# A minibinder against an ECF sigma factor from Flavobacteriaceae

The binder covered a mostly helical surface of the RNA polymerase sigma-70 factor (ECF subfamily) from Flavobacteriaceae, where hydrophobic side chains lie among lysines, arginines and a few acidic residues. It was a 64-residue minibinder with three helices. Every structure here is a prediction, and every change in binding was judged by a computer model rather than measured.

Target sequence: MNLKYGDEYDLIIGLNKGDRRAFEILVHKYYTVLYLYALNLTKEKSVAEDLLQDVFLNIWARKGMLNISTSLKSFLYKSIYHEFVNHHRKKKKEMNYLDTLSTTALNAFFQEDTMQLESAIEKMKKEIETLPKKCKEVFILSKREGLTNEEISQYLKISIKTVEGHISNAFKTLREHLKKT

Starting binder: MIPFALILVLYVMGEKYNVSIEELAAIYRRLKGEFDGSDEVTEEEFDEIEEKFKELVEEFKKNQ

Folding the sequences together gives this model.
């Protein structure tokens, strides 16, 4: 089922050809979610509307020059964010503001619970990737692939007590790191 | 705030079952009332949440 990818690909092609229908589909599909994102960034309706209009006008004006290599949705959110940063560059330290906006921006796209969940999951993903290699391998085999401690012991040629220790250490490490927000 | 054990299960099982963030949020809303106040991550707690997660994923797949 590749209908979303195929539809998105065709839409990007139409946008780059200056197809008015492709642009109308883009606006209809994305206006509301991007407006909510812009509103969360700006906290003011009129400023959010201006950012959105500027982004859509830039897309229309740049026909044939849109470089969308990953996803249209990601491109649109980045475009809103970049326009917001340009608007506020003179007023705030960019580093602190970017850190805050990255988390807040994702939350604006989803309901508040969804927003907090996505942020927490990204932190969990990063923490799992930073586990020591052996600890991470045992944890993934156990909890993601569903192998028993005996199966892991035989596969990795380590004792069952060592497997148990790695799993315990993974839980302890992840808990300690994520407690600190 | 989202309990650590719940976050861990949602991530690990979401990857295992190829569940989108929107579907995870729906599962989270169902689970957060049942998984109350865990300040600690234990393997037992992870396993309990995992079983409920599997039930909800199967329920969502049937309704697709």
């Amino acid at each position: 089922m590749n209908l979303k990818y195929g539809d998105e690909y065709d839409l990007i092609i139409g946008l780059n050809k200056g197809d008015r229908r492709a642009f109308e589909i883009l606006v209809h599909k994305y206006y509301t979610v991007l407006y909510l994102y812009a509103l969360n960034l700006t906290k003011e309706k009129s400023v959010a509307e201006d950012l959105l209009q500027d982004v859509f006008l830039n897309i229309w004006a740049r026909k044939g020059m849109l470089n969308i290599s990953t996803s249209l949705k990601s491109f649109l959110y980045k475009s809103i964010y970049h326009e917001f940063v340009n608007h506020h560059r003179k007023k705030k330290k960019e580093m602190n503001y970017l850190d805050t906006l990255s988390t807040t921006a994702l939350n604006a796209f989803f309901q508040e619970d969804t927003m907090q969940l996505e942020s927490a999951i990204e932190k969990m993903k990063k923490e799992i990737e930073t586990l020591p290699k052996k600890c991470k391998e045992v944890f993934i085999l156990s909890k993601r692939e569903g192998l028993t401690n005996e199966e892991i012991s035989q596969y990795l040629k380590i004792s069952i007590k060592t497997v148990e220790g790695h799993i315990s250490n993974a839980f302890k490490t992840l808990r300690e790191h994520l407690k600190k927000t | 705030m989202i309990p650590f054990a719940l976050i861990l299960v949602l991530y690990v099982m979401g990857e295992k079952y190829n569940v989108s963030i929107e579907e995870l949020a729906a599962i989270y809303r169902r689970l957060k009332g049942e998984f109350d106040g865990s300040d600690e991550v234990t393997e037992e707690e992870f396993d309990e949440i995992e079983e409920k997660f599997k039930e909800l994923v199967e329920e969502f797949k049937k309704n697709q």

Binder helix 1 lay across target M124, I128 and F139 and reached K143 and R144. Helix 2 met target T114, L117 and E118, while the following loop and helix 3 covered target F171, R175 and K143. Each design made two swaps in the baseline, the best binder up to that point. Residues numbered above 64 always belong to the target, and lower-numbered ones belong to the binder unless labelled otherwise.

## The hydrophobic patch around target M124

The first design was F4W/V41F. In helix 1, F4 had touched M124, L174, R175 and L178, while loop residue V41 had rested on F171 and R175. The result was a large predicted gain, and this became the baseline. F41 spread over M124, F171, L174, R175 and L178, keeping the backbone hydrogen bond to R175, and W4 lay against A120, K123, M124 and L178. The two rings probably covered the patch more completely together, though their separate contributions are unknown.

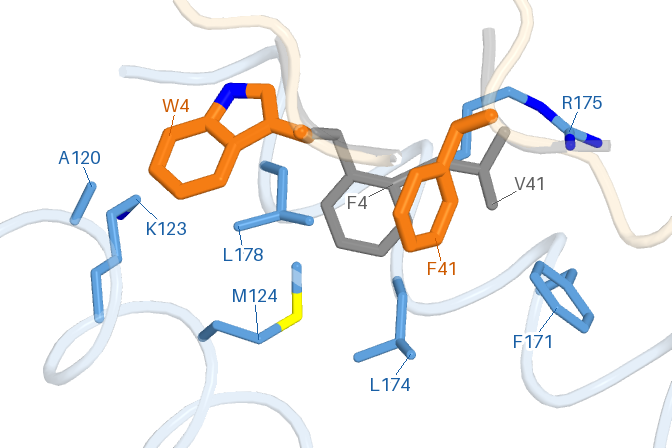
F4W/V41F beside target M124, F171 and L178, with the old binder laid onto the new pose; old side chains are gray, new ones orange and target residues blue. Throughout, dashed lines are the polar contacts of just the one model drawn; the text follows the consensus of the predictions, so the two can differ.

W4V/F41W changed the same two residues, which shared M124 and L178 between them. It came out far behind in the prediction. The model could not place the binder reliably, so there were no contacts to interpret. Valine may have been too small at position 4, tryptophan too bulky at 41, or both.

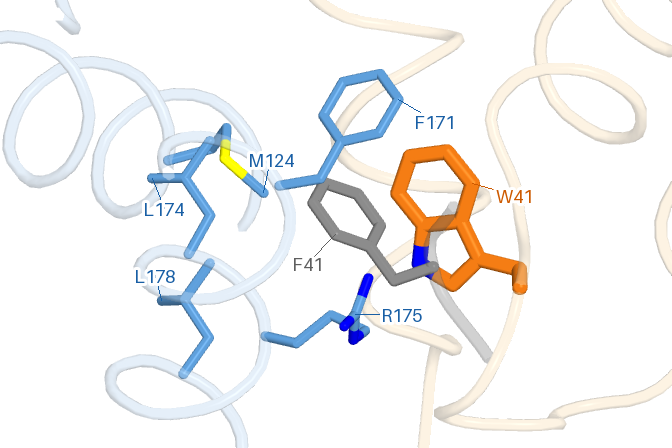
F41W with target M124, F171, L174, R175 and L178.

## From target L36 to the K143–R144 edge

In E22L/F60Y, E22 of helix 2 had no consistent partner, and F60 of helix 3 had touched target L36. The design was level with the baseline by the score and was not kept. The pose shifted, L22 only grazed T114, and Y60 found no lasting contact. That suggests the L36 contact was worth little.

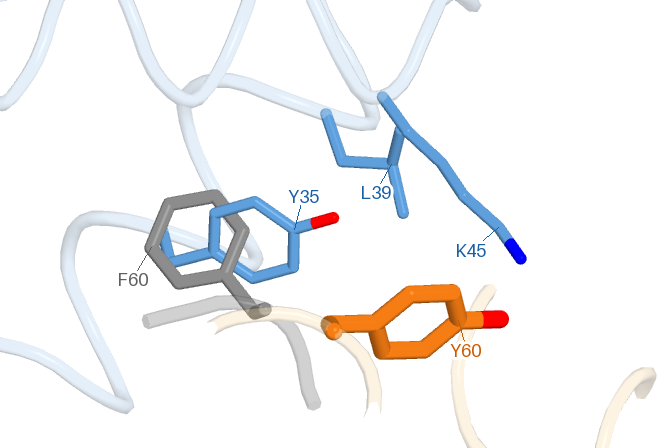
F60Y with target Y35, L39 and K45, the old binder laid onto the new pose.

V12F/K16R altered two helix 1 residues that had each touched only R144. It gave a clear predicted gain and became the baseline, carrying W4 and F41 with it. F12 reached I128, F139, K143 and R144, and R16 hydrogen-bonded to the backbone of K143 and R144. The ring plausibly filled space that valine had left open, while arginine offered several donors to backbone carbonyls. Either swap or both could have been responsible.

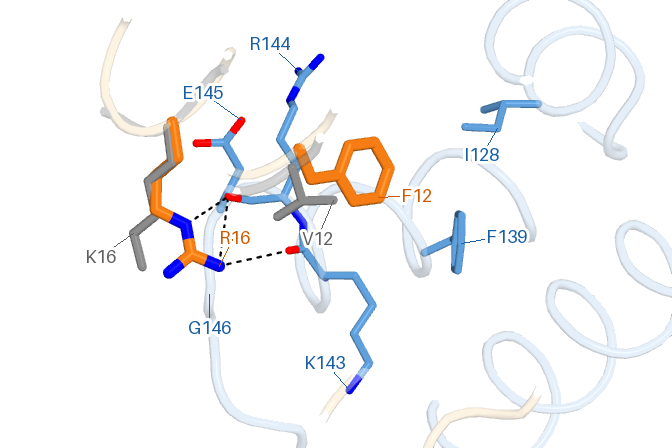
V12F/K16R with target I128, F139, K143 and R144.

E43D/F46Y addressed this edge from helix 3. E43 had formed a salt bridge with K143 and touched I167 and F171, and F46 had leaned on K143 and F171. The prediction was essentially unchanged, so the baseline stayed. D43 kept the salt bridge but lost I167, while Y46 added a hydrogen bond to the K143 backbone. With the charge and ring preserved, the small differences may have cancelled.

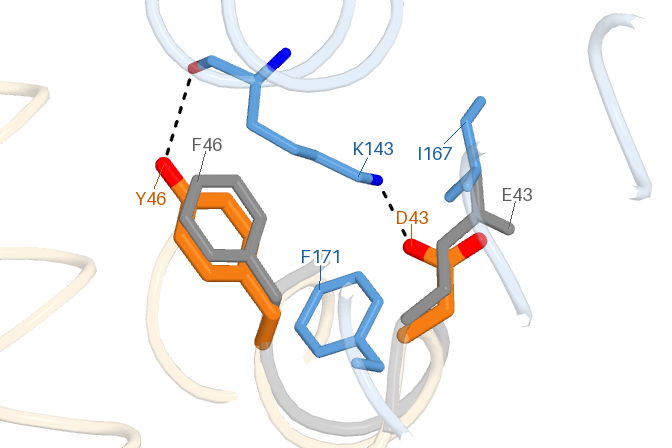
E43D/F46Y with target K143, I167 and F171.

## The flank near target L178

W4D/T42F replaced the tryptophan that covered A120, K123, M124 and L178, along with a loop threonine that only brushed F171 and R175. This design was clearly inferior by the score. D4 retained just L178, and F42 settled against R175. A short, charged side chain is a poor cover for hydrophobic surface, and the added ring apparently did not make up for it.

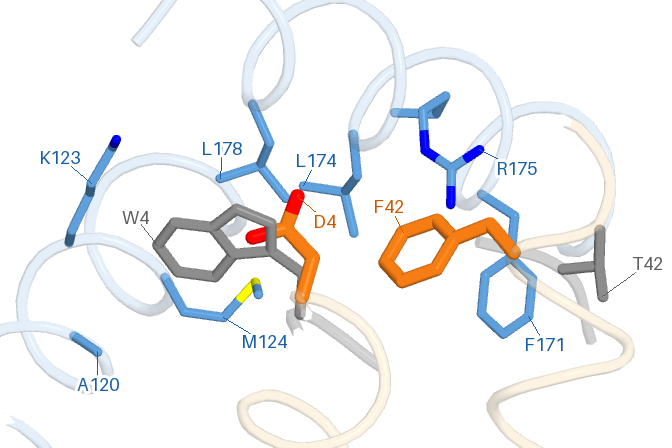
W4D/T42F with target A120, K123, M124, R175 and L178.

## Helices 2 and 3 along the periphery

Before I27V/F60W, I27 in helix 2 had made no regular contact and F60 had touched target L36. The swaps brought neither a predicted gain nor a loss and were dropped. W60 extended over target Y31, T32, Y35 and L36, and V27 just reached target L36. More contact here did not translate into a better prediction.

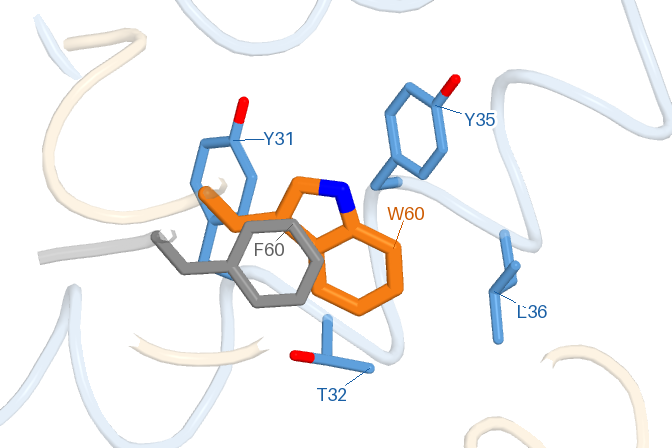
F60W with target Y31, T32, Y35 and L36.

A26L/Y28F changed helix 2, where A26 had lacked a stable partner and Y28 had rested on L117. It came out even in the prediction and was set aside. L26 met target V33, Y77 and F109, while F28 held L117 and added Q116. The tyrosine hydroxyl seemed dispensable, but the contacts do not explain why the extra packing brought no benefit.

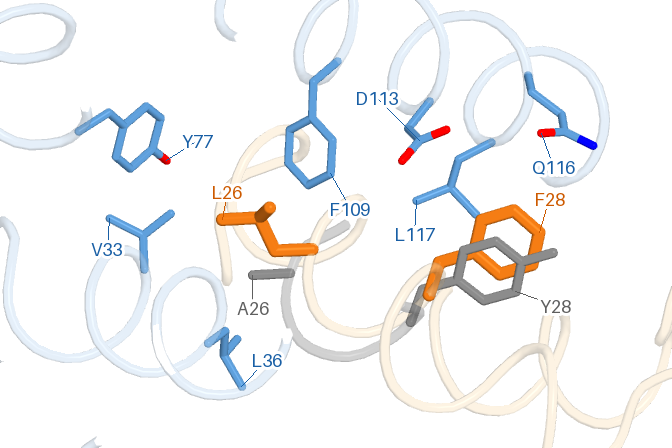
A26L/Y28F with target V33, Y77, F109, Q116 and L117.

Near the end of helix 3, L56I/N63Q replaced a leucine touching target L36 and an asparagine with no settled contact. The score did not separate it from the baseline, which stood. I56 still touched target L36 and Q63 remained free, as might be expected of such conservative swaps.

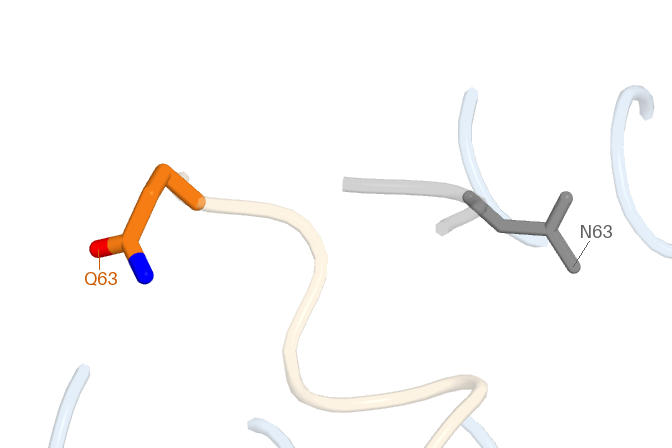
N63Q, with the old binder laid onto the new pose and no target residue close enough to draw.

## Polar contacts at target K143

R16Y/E43Y put tyrosines in place of the arginine that bonded to the K143 and R144 backbone and the glutamate that paired with the K143 side chain. The predicted loss was large, and no dependable pose emerged. Tyrosine lacks both arginine's multiple donors and glutamate's charge, so losing these polar anchors is a reasonable explanation, though it cannot be pinned on either swap.

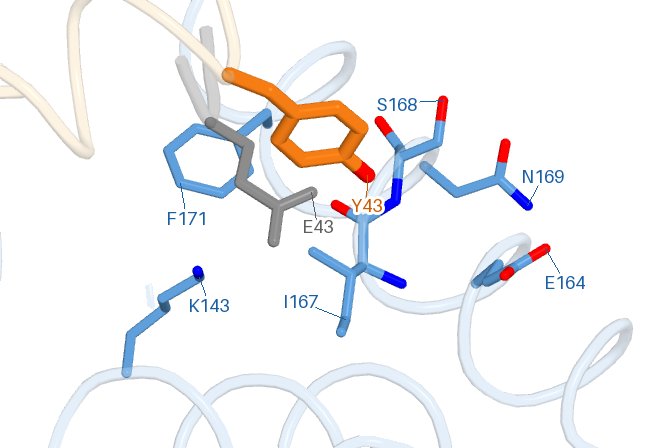
E43Y laid onto the baseline's pose, with target K143, I167 and F171.

## The face of helix 2 and its neighbours

R30M/F60Y paired a swap at R30, which had no persistent contact, with another at F60, next to target L36. It was on a par with the baseline by the score and was not adopted. In a shifted pose, M30 touched target L36 and L39, and Y60 touched target Y31 and T32. Position 60 again seemed indifferent to which aromatic ring it held.

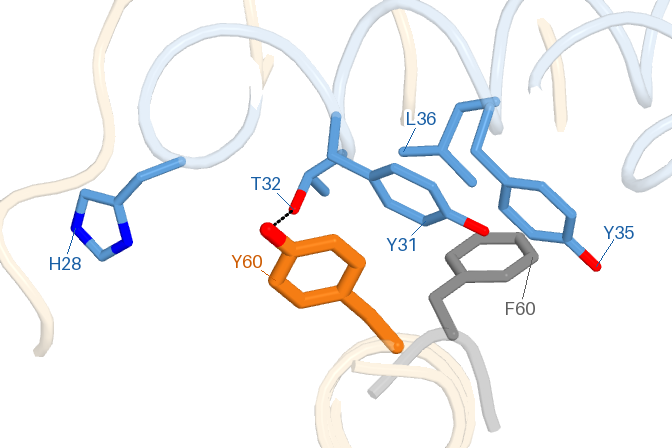
F60Y with target Y31, T32, Y35 and L36.

A25E/Y28W enlarged the helix 2 residues that had touched T114 and L117, respectively. It came out clearly behind in the prediction. E25 formed a salt bridge with K73 but sat near the like charge of E118, and W28 covered D113, Q116 and L117. Meanwhile I21 lost L117 and E118. The added bulk may have displaced that part of the helix, with repulsion a possible further cost.

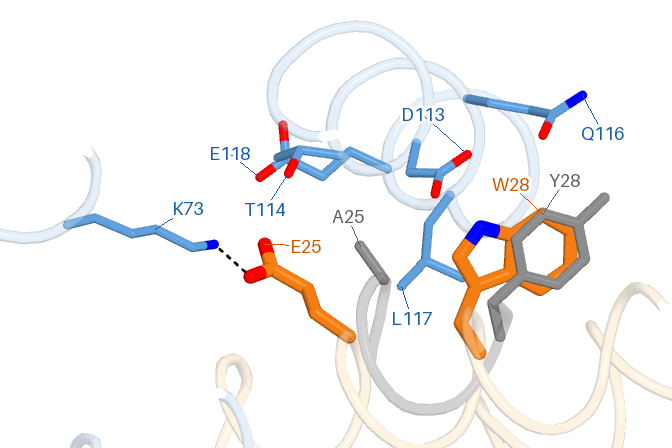
A25E/Y28W with target K73, D113, T114, L117 and E118.

## Helix 1 and the residues beside it

L8P/F41V replaced the helix 1 leucine that touched M124, F139 and F171, and returned the loop phenylalanine spanning M124 to L178 to its original valine. The design was far inferior by the score. The pose moved, P8 kept only M124, and V41 fell back to F171 and R175. Both swaps removed hydrophobic contact, and proline, lacking a backbone NH, probably also disturbed the helix.

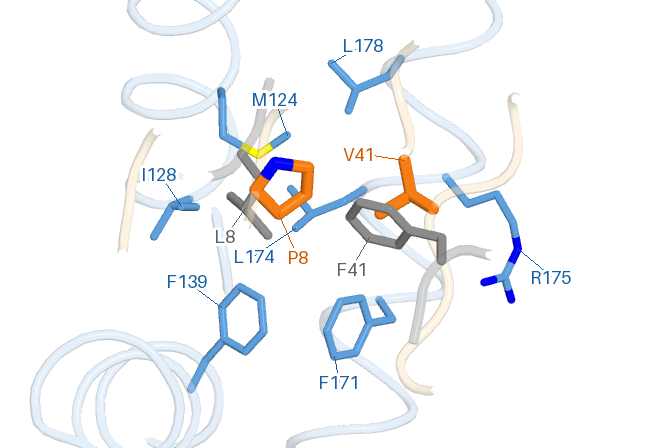
L8P/F41V with target M124, F139, F171, L174 and L178.

In E15L/A25L, E15 of helix 1 had lain against R144 and A25 against T114. A clear predicted loss followed. The binder shifted and L15 had no steady partner. L25 touched F110, D113, T114 and L117, but I21 again lost L117 and E118. That repeated loss suggests position 25 suits a small residue, although removing an acid beside R144 may also have mattered.

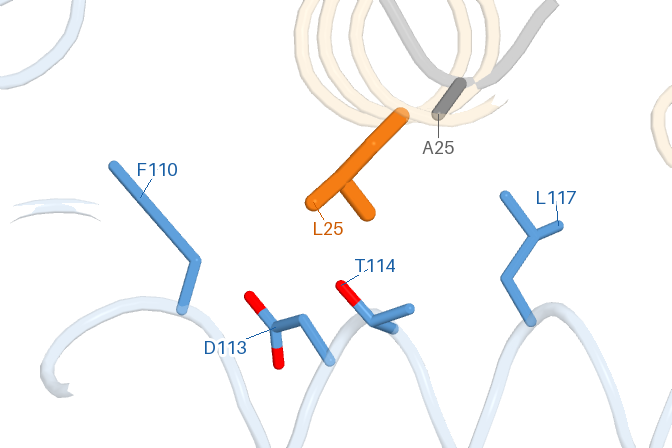
A25L with target F110, D113, T114 and L117.

I7T/F12Y added a hydroxyl at two helix 1 positions. I7 had touched A120 and I121, and F12 had touched I128, F139, K143 and R144. It finished far behind in the prediction. T7 kept its partners and added M124, but Y12 lost I128, and the altered pose took W4 away from A120, K123 and M124. Polar groups may have been costly to bury on this face, though neither swap was tested alone.

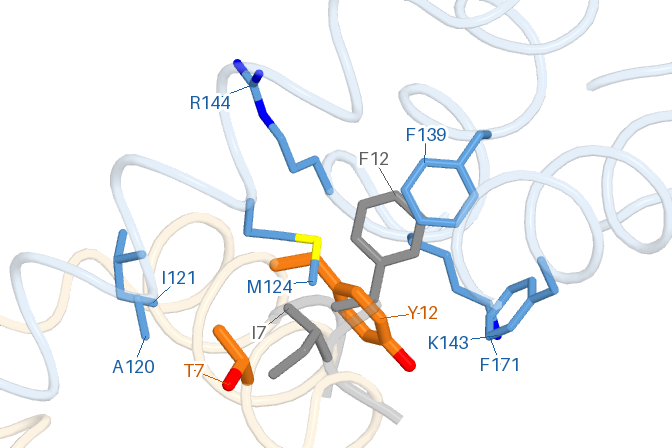
I7T/F12Y with target A120, I121, M124, F139, K143 and R144.

F12D/A26W exchanged the same phenylalanine, with its reach from I128 to R144, and an alanine without a regular partner. This was a large predicted loss. D12 formed a salt bridge with R144 but gave up I128, F139 and K143, while W26 made no consistent contact. As the pose changed, Y11 lost I128 and R16 lost its bond to the R144 backbone. A salt bridge seemed a poor substitute for the nonpolar ring.

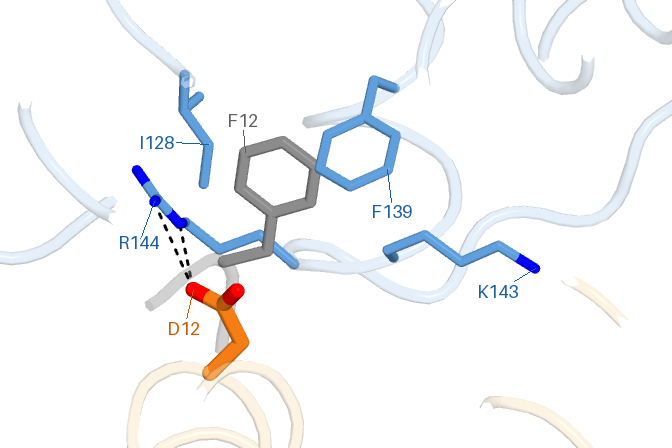
F12D with target I128, F139, K143 and R144.

W4V/Y11V shrank two aromatic residues of helix 1: W4, beside A120, K123, M124 and L178, and Y11, beside I121, K125 and I128. By the score it was inferior by a wide margin. The binder repositioned, leaving V4 with only L178, while V11 traded I128 for M124. Valine probably covered too little surface, and it also favors helices less than most residues do.

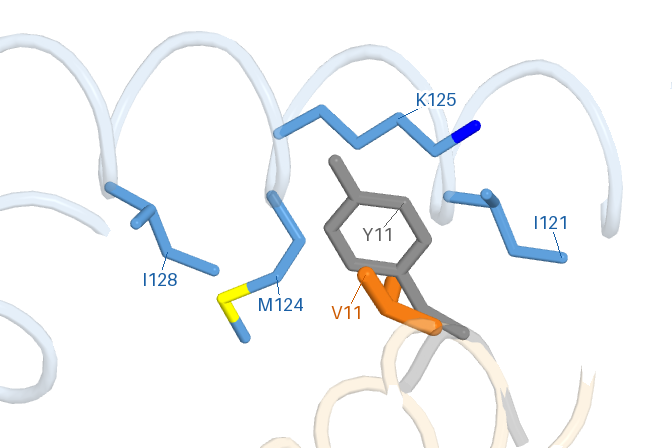
Y11V with target I121, M124, K125 and I128, the old binder laid onto the new pose.

## The interface as a whole

The best design carried F4W/V12F/K16R/V41F. It came out far ahead of the starting binder in the prediction, with a confidently modelled interface.

Final binder: MIPWALILVLYFMGERYNVSIEELAAIYRRLKGEFDGSDEFTEEEFDEIEEKFKELVEEFKKNQ

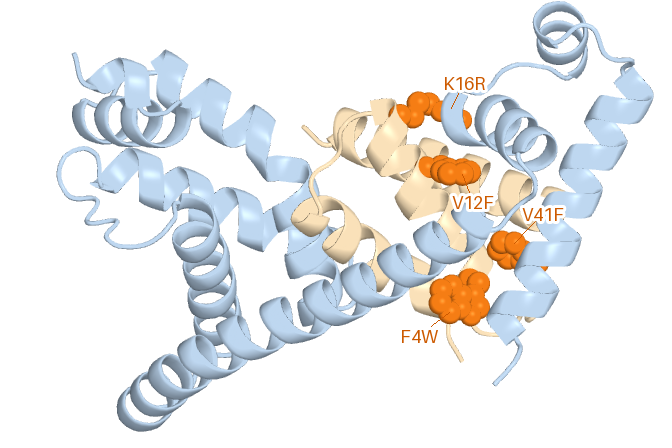
The final complex, with the target pale blue, the binder pale orange and side chains that differ from the start as orange spheres.

The predictions favored broad hydrophobic coverage of target M124, I128, F139, F171 and L178. Helix 1 and the loop supplied it, with tryptophan at binder position 4 and phenylalanines at 12 and 41, supported by I7, L8 and Y11. At target K143 and R144, they favored keeping R16 for backbone hydrogen bonds and an acid at 43 for the salt bridge, with F46 and D47 alongside. On helix 2, a small residue at 25 went with preserving the contact of I21 with target L117 and E118.

Because swaps came in pairs, these preferences are inferences. The predictions argued against small or charged replacements for the rings at 4 and 12, hydroxyls added together at 7 and 12, proline within helix 1, and bulk at 25. Added contact around target L36 was tolerated but brought no predicted benefit.